A nanobody against a bacterial cupin, edit by edit

The starting design is a nanobody that rests its CDR2 and CDR3 loops against the strands and neighbouring loops of a bacterial cupin domain protein. All structures and binding effects described here are computed, and none has been measured.

Target sequence: MKNLYTPPRPEPIDEFIEVLAGSGRTRVERIISRGQASPEGFWYDQDEHEFVAVLQGAARLRLQAPDEEVVLGPGDHLTIHAHRRHRVEWTSPDEPTIWLAVFYADASD

Starting nanobody, numbered sequentially along the chain: ELQLVESGGGLVQAGGSLTVSCAASGFTLSTYNNGWSRQAPGKERELVAAISRGGFAYYADTVKGRFTISRDNAKNTLYLQMNSLKPEDTAMYYCAARRSPRFSFSAYSYEYWGQGTQVTVSG

The two are predicted to dock like this:
Amino acid sequence: MKNLYTPPRPEPIDEFIEVLAGSGRTRVERIISRGQASPEGFWYDQDEHEFVAVLQGAARLRLQAPDEEVVLGPGDHLTIHAHRRHRVEWTSPDEPTIWLAVFYADASD
Amino acid sequence: ELQLVESGGGLVQAGGSLTVSCAASGFTLSTYNNGWSRQAPGKERELVAAISRGGFAYYADTVKGRFTISRDNAKNTLYLQMNSLKPEDTAMYYCAARRSPRFSFSAYSYEYWGQGTQVTVSG
Repeated sequence: MKNLYTPPRPEPIDEFIEVLAGSGRTRVERIISRGQASPEGFWYDQDEHEFVAVLQGAARLRLQAPDEEVVLGPGDHLTIHAHRRHRVEWTSPDEPTIWLAVFYADASD
Repeated sequence: ELQLVESGGGLVQAGGSLTVSCAASGFTLSTYNNGWSRQAPGKERELVAAISRGGFAYYADTVKGRFTISRDNAKNTLYLQMNSLKPEDTAMYYCAARRSPRFSFSAYSYEYWGQGTQVTVSG
């Protein structure tokens, strides 16, 4: 059994992403950020839906269509549907931000 | 089954150019996010370039303007064109891939790695 709040050892100097589970087109990841944000000009545009929650820390996302800014603290979550462009504007540099992300697709057939 | 095989490394003089390549087998490279990392002895692994599934290219500040990442989907091959090489570019260069939809700017997030190809810049 593992704990989502326990950091990897040794702690990485960059953003850390760990695959927790997955089958077919479903994938569950833990992401640990400390001050990382999307580079200038970068927007995510994914084929998969993404449910994302912040378990610890703080983050700010920007989404398009419609233009929307979302601030996330512990316990906050949202679902970003496929191809809705988004970026990470900011993550707290003062503490780790722990994200849980679930990527999934529409039922086939 | 899944393999990444780098080639094209070698010795080059400072100011020179070199292209390294990475052939993928057992999977379709373009359905993954791809990247090039490098590691010199005693140094941390550094992601120098990456390309998303949708073709967005990222470059580390240390190589921006000198290196170009590209992907040939028909050949299932990733390339890194390195121009204006400096001695500090000397490292083992690794091809990397990750299946996650989330594009990553961190060397530590990539799941699959090749054996590496040595690039040595003299002078």

CDR3 supplies most of the interface, running from the target's P12 across its I17 and I31 to its Y44. From CDR2, the binder's F56 and Y58 lean on the target's F42 and P39 respectively, while its R53 pairs with target E48.

What does S106Y do in CDR3? The variant is predicted to bind worse than the start, our first reference. The serine hydrogen-bonds to the backbone of target E15, and a bulky ring may not fit so near the main chain, though the tyrosine's placement is uncertain.

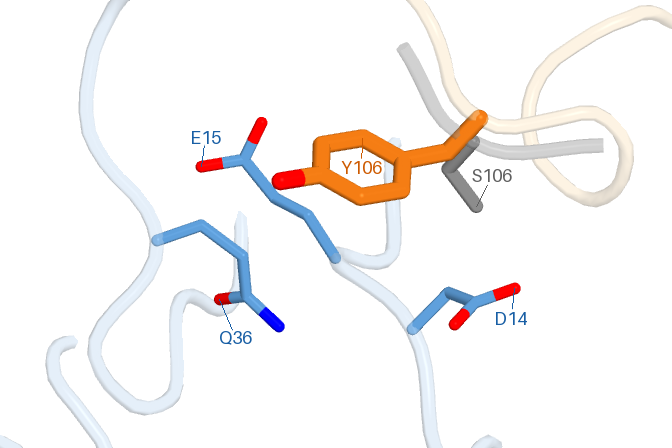
S106Y beside target D14, E15 and Q36, with the old side chain gray, the new one orange and target residues blue. Throughout, dashed lines are the polar contacts of just the one model drawn; the text counts only contacts that most of the models share.

How about R102N, in the middle of CDR3? It ranks far lower. The arginine lies against target I31, Y44 and F103. No reliable pose emerges for asparagine, which is probably too short to span that surface.

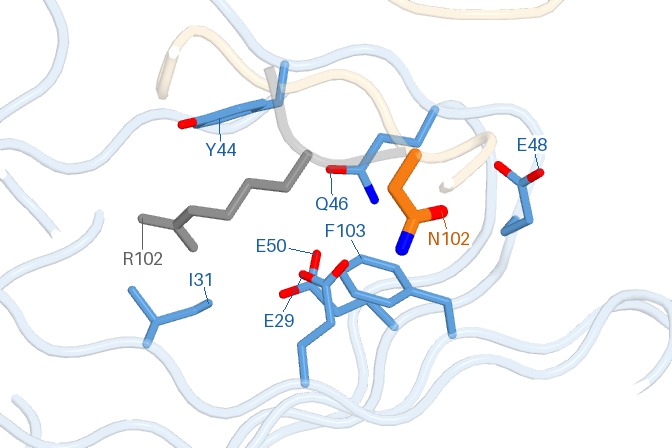
R102N, overlaid on the reference pose, near target I31, Y44 and F103.

What happens with S106K? The modelled interaction gets weaker. Lysine might seem a match for the acidic target E15, but it finds no clear position, and the serine's snug backbone contact may be worth more than a charge.

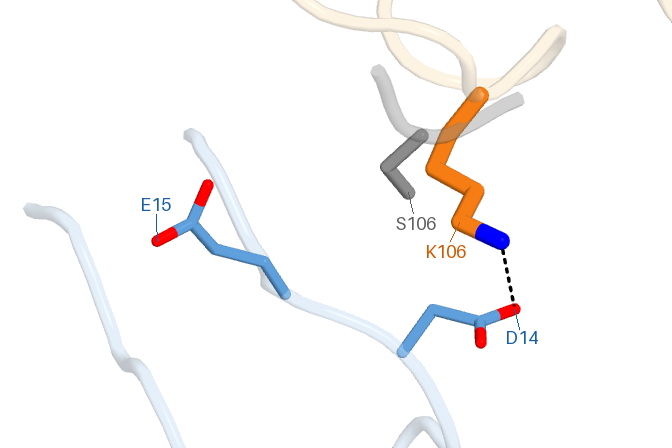
S106K beside target D14 and E15.

How does F56E+Y58D+R102F fare across the two loops? It is a far poorer predicted binder. Acids replace the rings that cover target F42 and P39, and the binder also gives up its long arginine. With the new geometry unresolved, the blame cannot be divided.

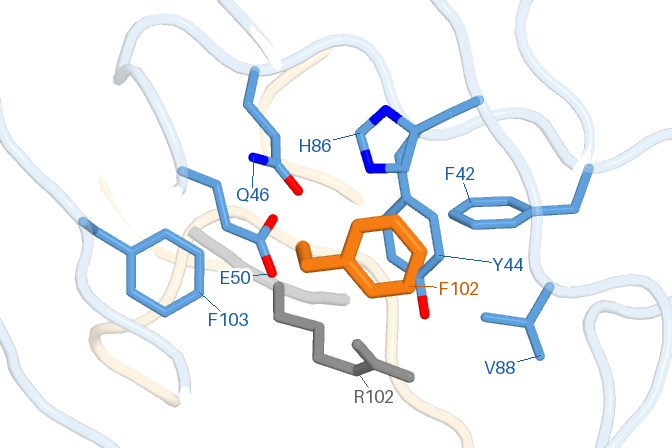
R102F, overlaid on the reference pose, near target Y44, E50 and F103.

What about R98K+S100G+F103Y, all in CDR3? This variant is less likely to bind, by the model. The binder's R98 and S100 both hold target E29, by a salt bridge and a hydrogen bond, while its F103 meets target F42. A looser hold on E29 is one possible cause, but the new contacts are unknown.

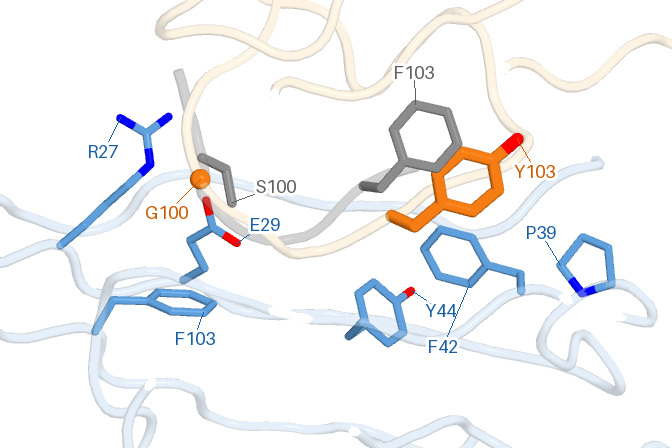
F103Y and S100G, overlaid on the reference pose, near target E29, F42 and Y44.

Where does F105N land? It ranks lower. This CDR3 phenylalanine sits against target P39 and F42. The asparagine cannot be placed with confidence, but a small amide would be expected to cover those nonpolar rings poorly.

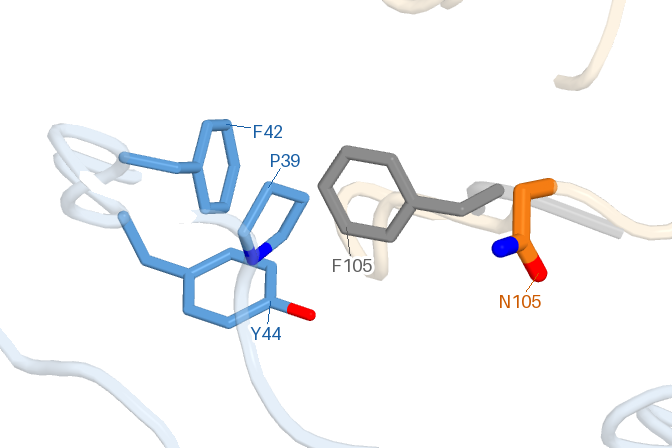
F105N beside target P39, F42 and Y44.

And F56I+R99D+F105W? It is predicted to bind worse, so the start remains the reference. Aspartate should relieve the repulsion between binder R99 and target R27, yet the other edits reshape two contacts with target F42. Without a dependable pose, these effects stay entangled.

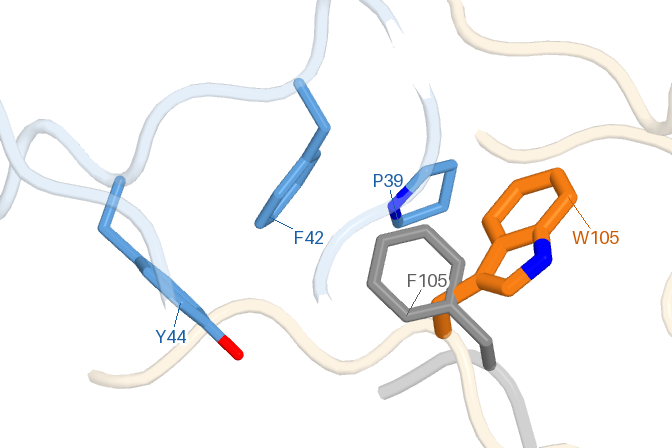
F105W beside target P39, F42 and Y44.

What comes of adding a hydroxyl in CDR2 with F56Y? The modelled interaction gets stronger, and this variant becomes the reference. Tyrosine keeps the ring contact with target F42, while binder P101 loses touch with target Q46. These contacts do not explain the gain.

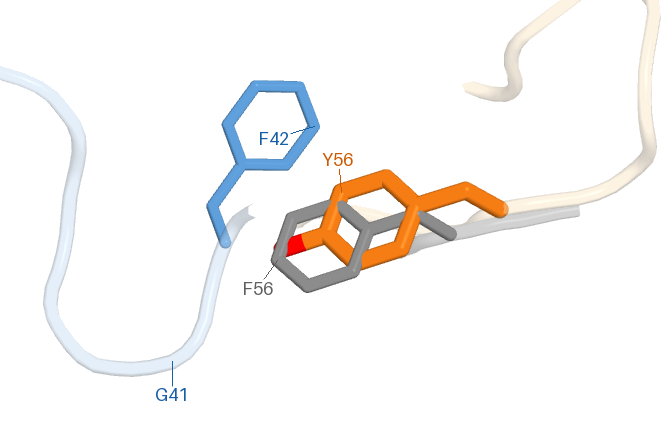
F56Y beside target G41 and F42.

How does P101M+R102L+Y108I compare? It ranks far lower, and its pose is unsettled. In the reference, binder P101 and R102 share target F103, the arginine also pairs with target E50, and binder Y108 lies along target P12, I13 and D14. The replacements are all hydrophobic, which apparently cannot make up for the lost shape and charge.

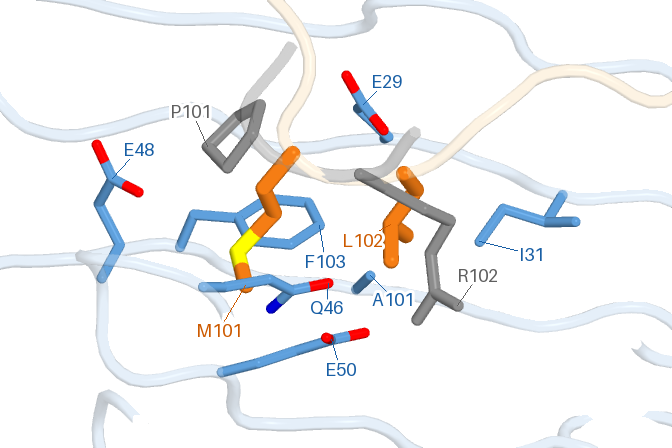
R102L and P101M, overlaid on the reference pose, near target I31, E48, E50 and F103.

What if CDR2 gains a side chain through G54K? The result is a better predicted binder, and the edit is carried forward with F56Y. Glycine has no consistent partner, whereas lysine forms a salt bridge with D47 in an acidic target loop, a plausible source of the gain. Elsewhere, binder Y108 and E111 pick up contacts with target F16 and V19 respectively.

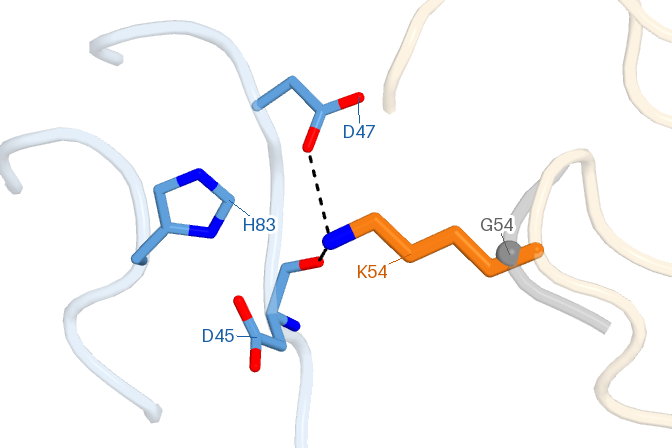
G54K beside target D45, D47 and H83.

What is the effect of R102Y? The variant is far less likely to bind, by the model. Here the arginine hydrogen-bonds to target Y44 while lying against target I31 and F103. Tyrosine has no well-defined placement, and its rigid, neutral ring may be a poor substitute for a flexible chain with a charged tip.

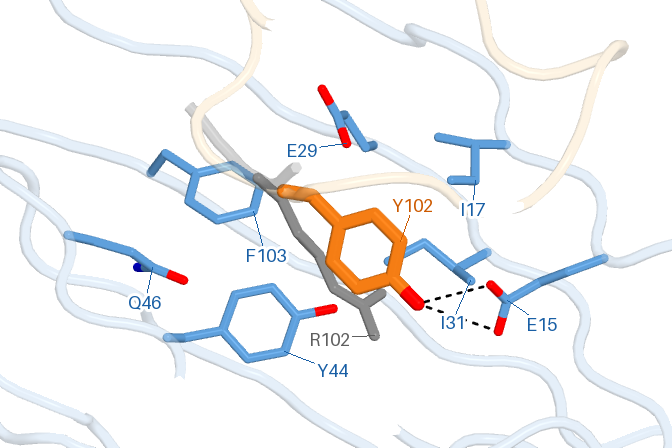
R102Y among target I31, Y44 and F103.

How does CDR3 take P101H+S104L+F105M? The modelled interaction gets much weaker. The proline normally meets target E48 and F103, the serine only grazes target I17, and the phenylalanine covers target P39 and F42. Changing all three could distort the loop, although the resulting structure is too uncertain to say.

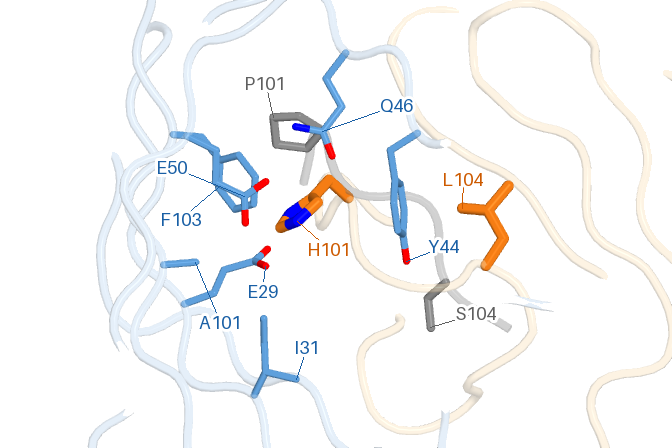
P101H and S104L, overlaid on the reference pose, near target E29, Q46 and F103.

What about K54H+R102I+F105S? It is predicted to bind far worse. The edits remove the lysine that pairs with target D47, the arginine that reaches target Y44 and a ring beside target F42. Any of these could matter, and no trustworthy pose separates them.

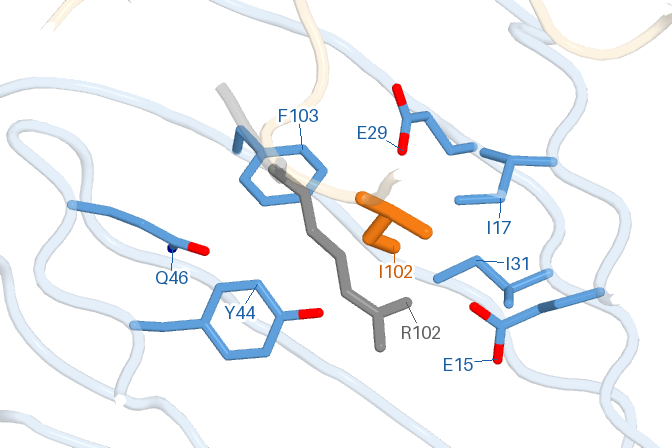
R102I, overlaid on the reference pose, near target I31, Y44 and F103.

Where does R98T+S106A+S109N land? It ranks far higher, and all three CDR3 edits join the reference. Binder N109 keeps the serine's contact with target I17 and adds hydrogen bonds to the backbone of target E15 and I17. Binder A106 still touches target D14 but lacks the hydroxyl that bonded to E15. Binder T98 gives up the arginine's contact with I17 and its salt bridge to target E29, merely brushing target R27.

Other contacts shift too. Binder Y56 gains target P39 and a hydrogen bond to the backbone of target E40, and binder K54 trades its salt bridge for contact with target D45. The binder's P101 and R102 leave target E48 and Y44 respectively. The new backbone bonds may outweigh the losses, but no edit can be credited alone.

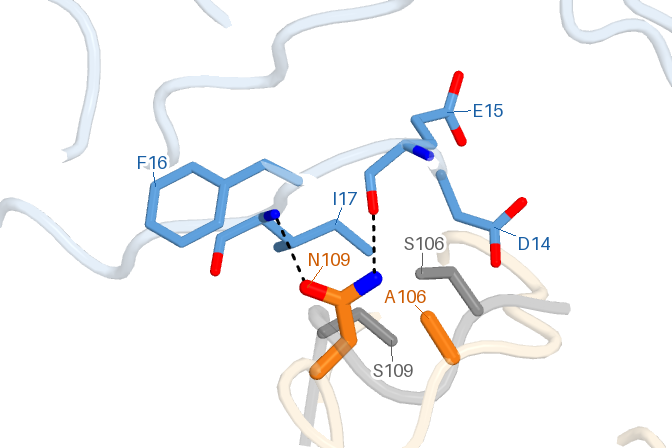
S109N and S106A beside target D14, E15, F16 and I17.

What does P101M do by itself? It makes a far poorer predicted binder. Proline rests against target Q46 and F103, whereas methionine touches target R27, E48 and F103 and bonds through its backbone to target E29. However, the salt bridge from binder E111 to target R27 disappears. That loss, along with the loss of proline's rigidity, may cost more than the new contacts return.

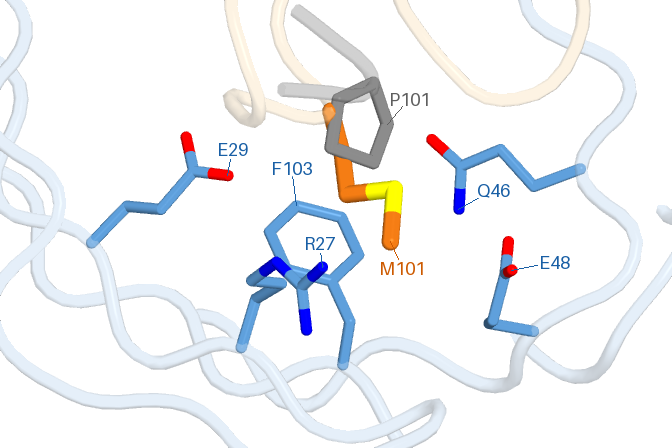
P101M among target R27, E29, E48 and F103.

How does Y56E+R99F+R102Y fare? It ranks far lower. The glutamate hardly reaches target F42 and loses the tyrosine's hold on target P39 and E40. The phenylalanine removes a like charge near target R27 but makes little contact. Binder Y102 hydrogen-bonds to target E50, yet forfeits the arginine's salt bridge to target E15 and its contact with target W99. The losses at binder positions 56 and 102 seem the likeliest causes.

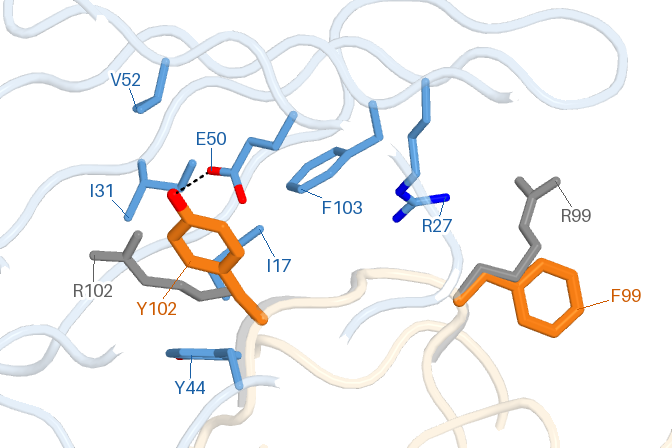
R102Y and R99F near target I17, R27, I31 and E50.

And K54Y+R99W+P101R? The modelled interaction gets much weaker. Both rings find partners, binder Y54 on target D45 and Q46, and binder W99 on target V19, G22 and R27. Binder R101 pairs with target E48 but brings a positive charge close to target R27, which again loses binder E111. Given the result for P101M, replacing the proline is a reasonable suspect.

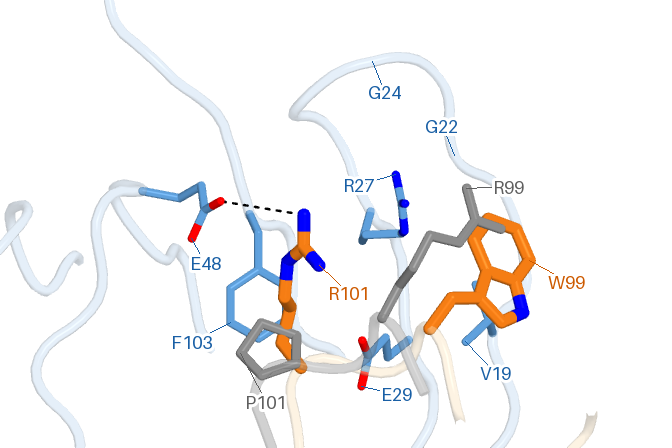
P101R and R99W near target V19, R27, E29 and E48.

The best design overall is F56Y+G54K+R98T+S106A+S109N. It is predicted to bind far better than the start, and its interface is modelled with confidence.

Final sequence: ELQLVESGGGLVQAGGSLTVSCAASGFTLSTYNNGWSRQAPGKERELVAAISRKGYAYYADTVKGRFTISRDNAKNTLYLQMNSLKPEDTAMYYCAATRSPRFSFAAYNYEYWGQGTQVTVSG

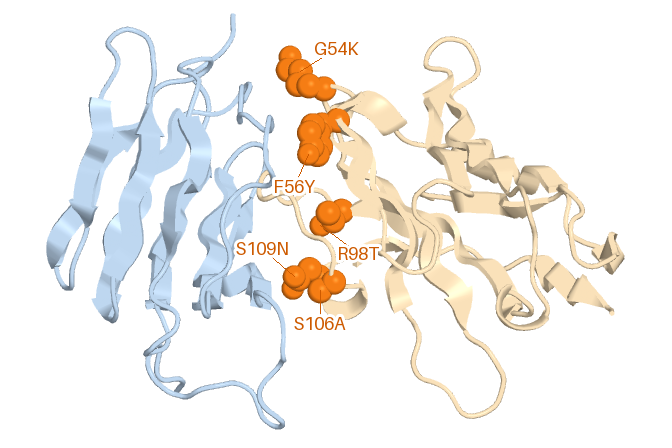
The final complex, with the target pale blue, the binder pale orange and side chains that differ from the start as orange spheres.

Against this target, the predictions favor a CDR3 built around P101 and R102: a rigid proline against target F103, then an arginine that lies across target I17, I31 and W99 and pairs with target E15. They favor a small residue at binder position 106 and, as a set with T98 and A106, an asparagine at 109 that bonds to the target's backbone alongside binder Y108. The target's patch of P39, F42 and Y44 suits aromatic rings, supplied by the binder's Y56, Y58 and F103. Its acidic stretch from D45 to E48 suits the binder's R53 and K54, while binder S100 and E111 provide polar partners for target E29 and R27.

The predictions argue against bulk at binder position 106 and against trading aromatic rings for small polar or acidic side chains. That includes binder F105, although it makes no steady contact in the final model. Above all, they disfavor replacing P101 or R102, since every variant that does so ranks far lower, even when the substitute makes new contacts.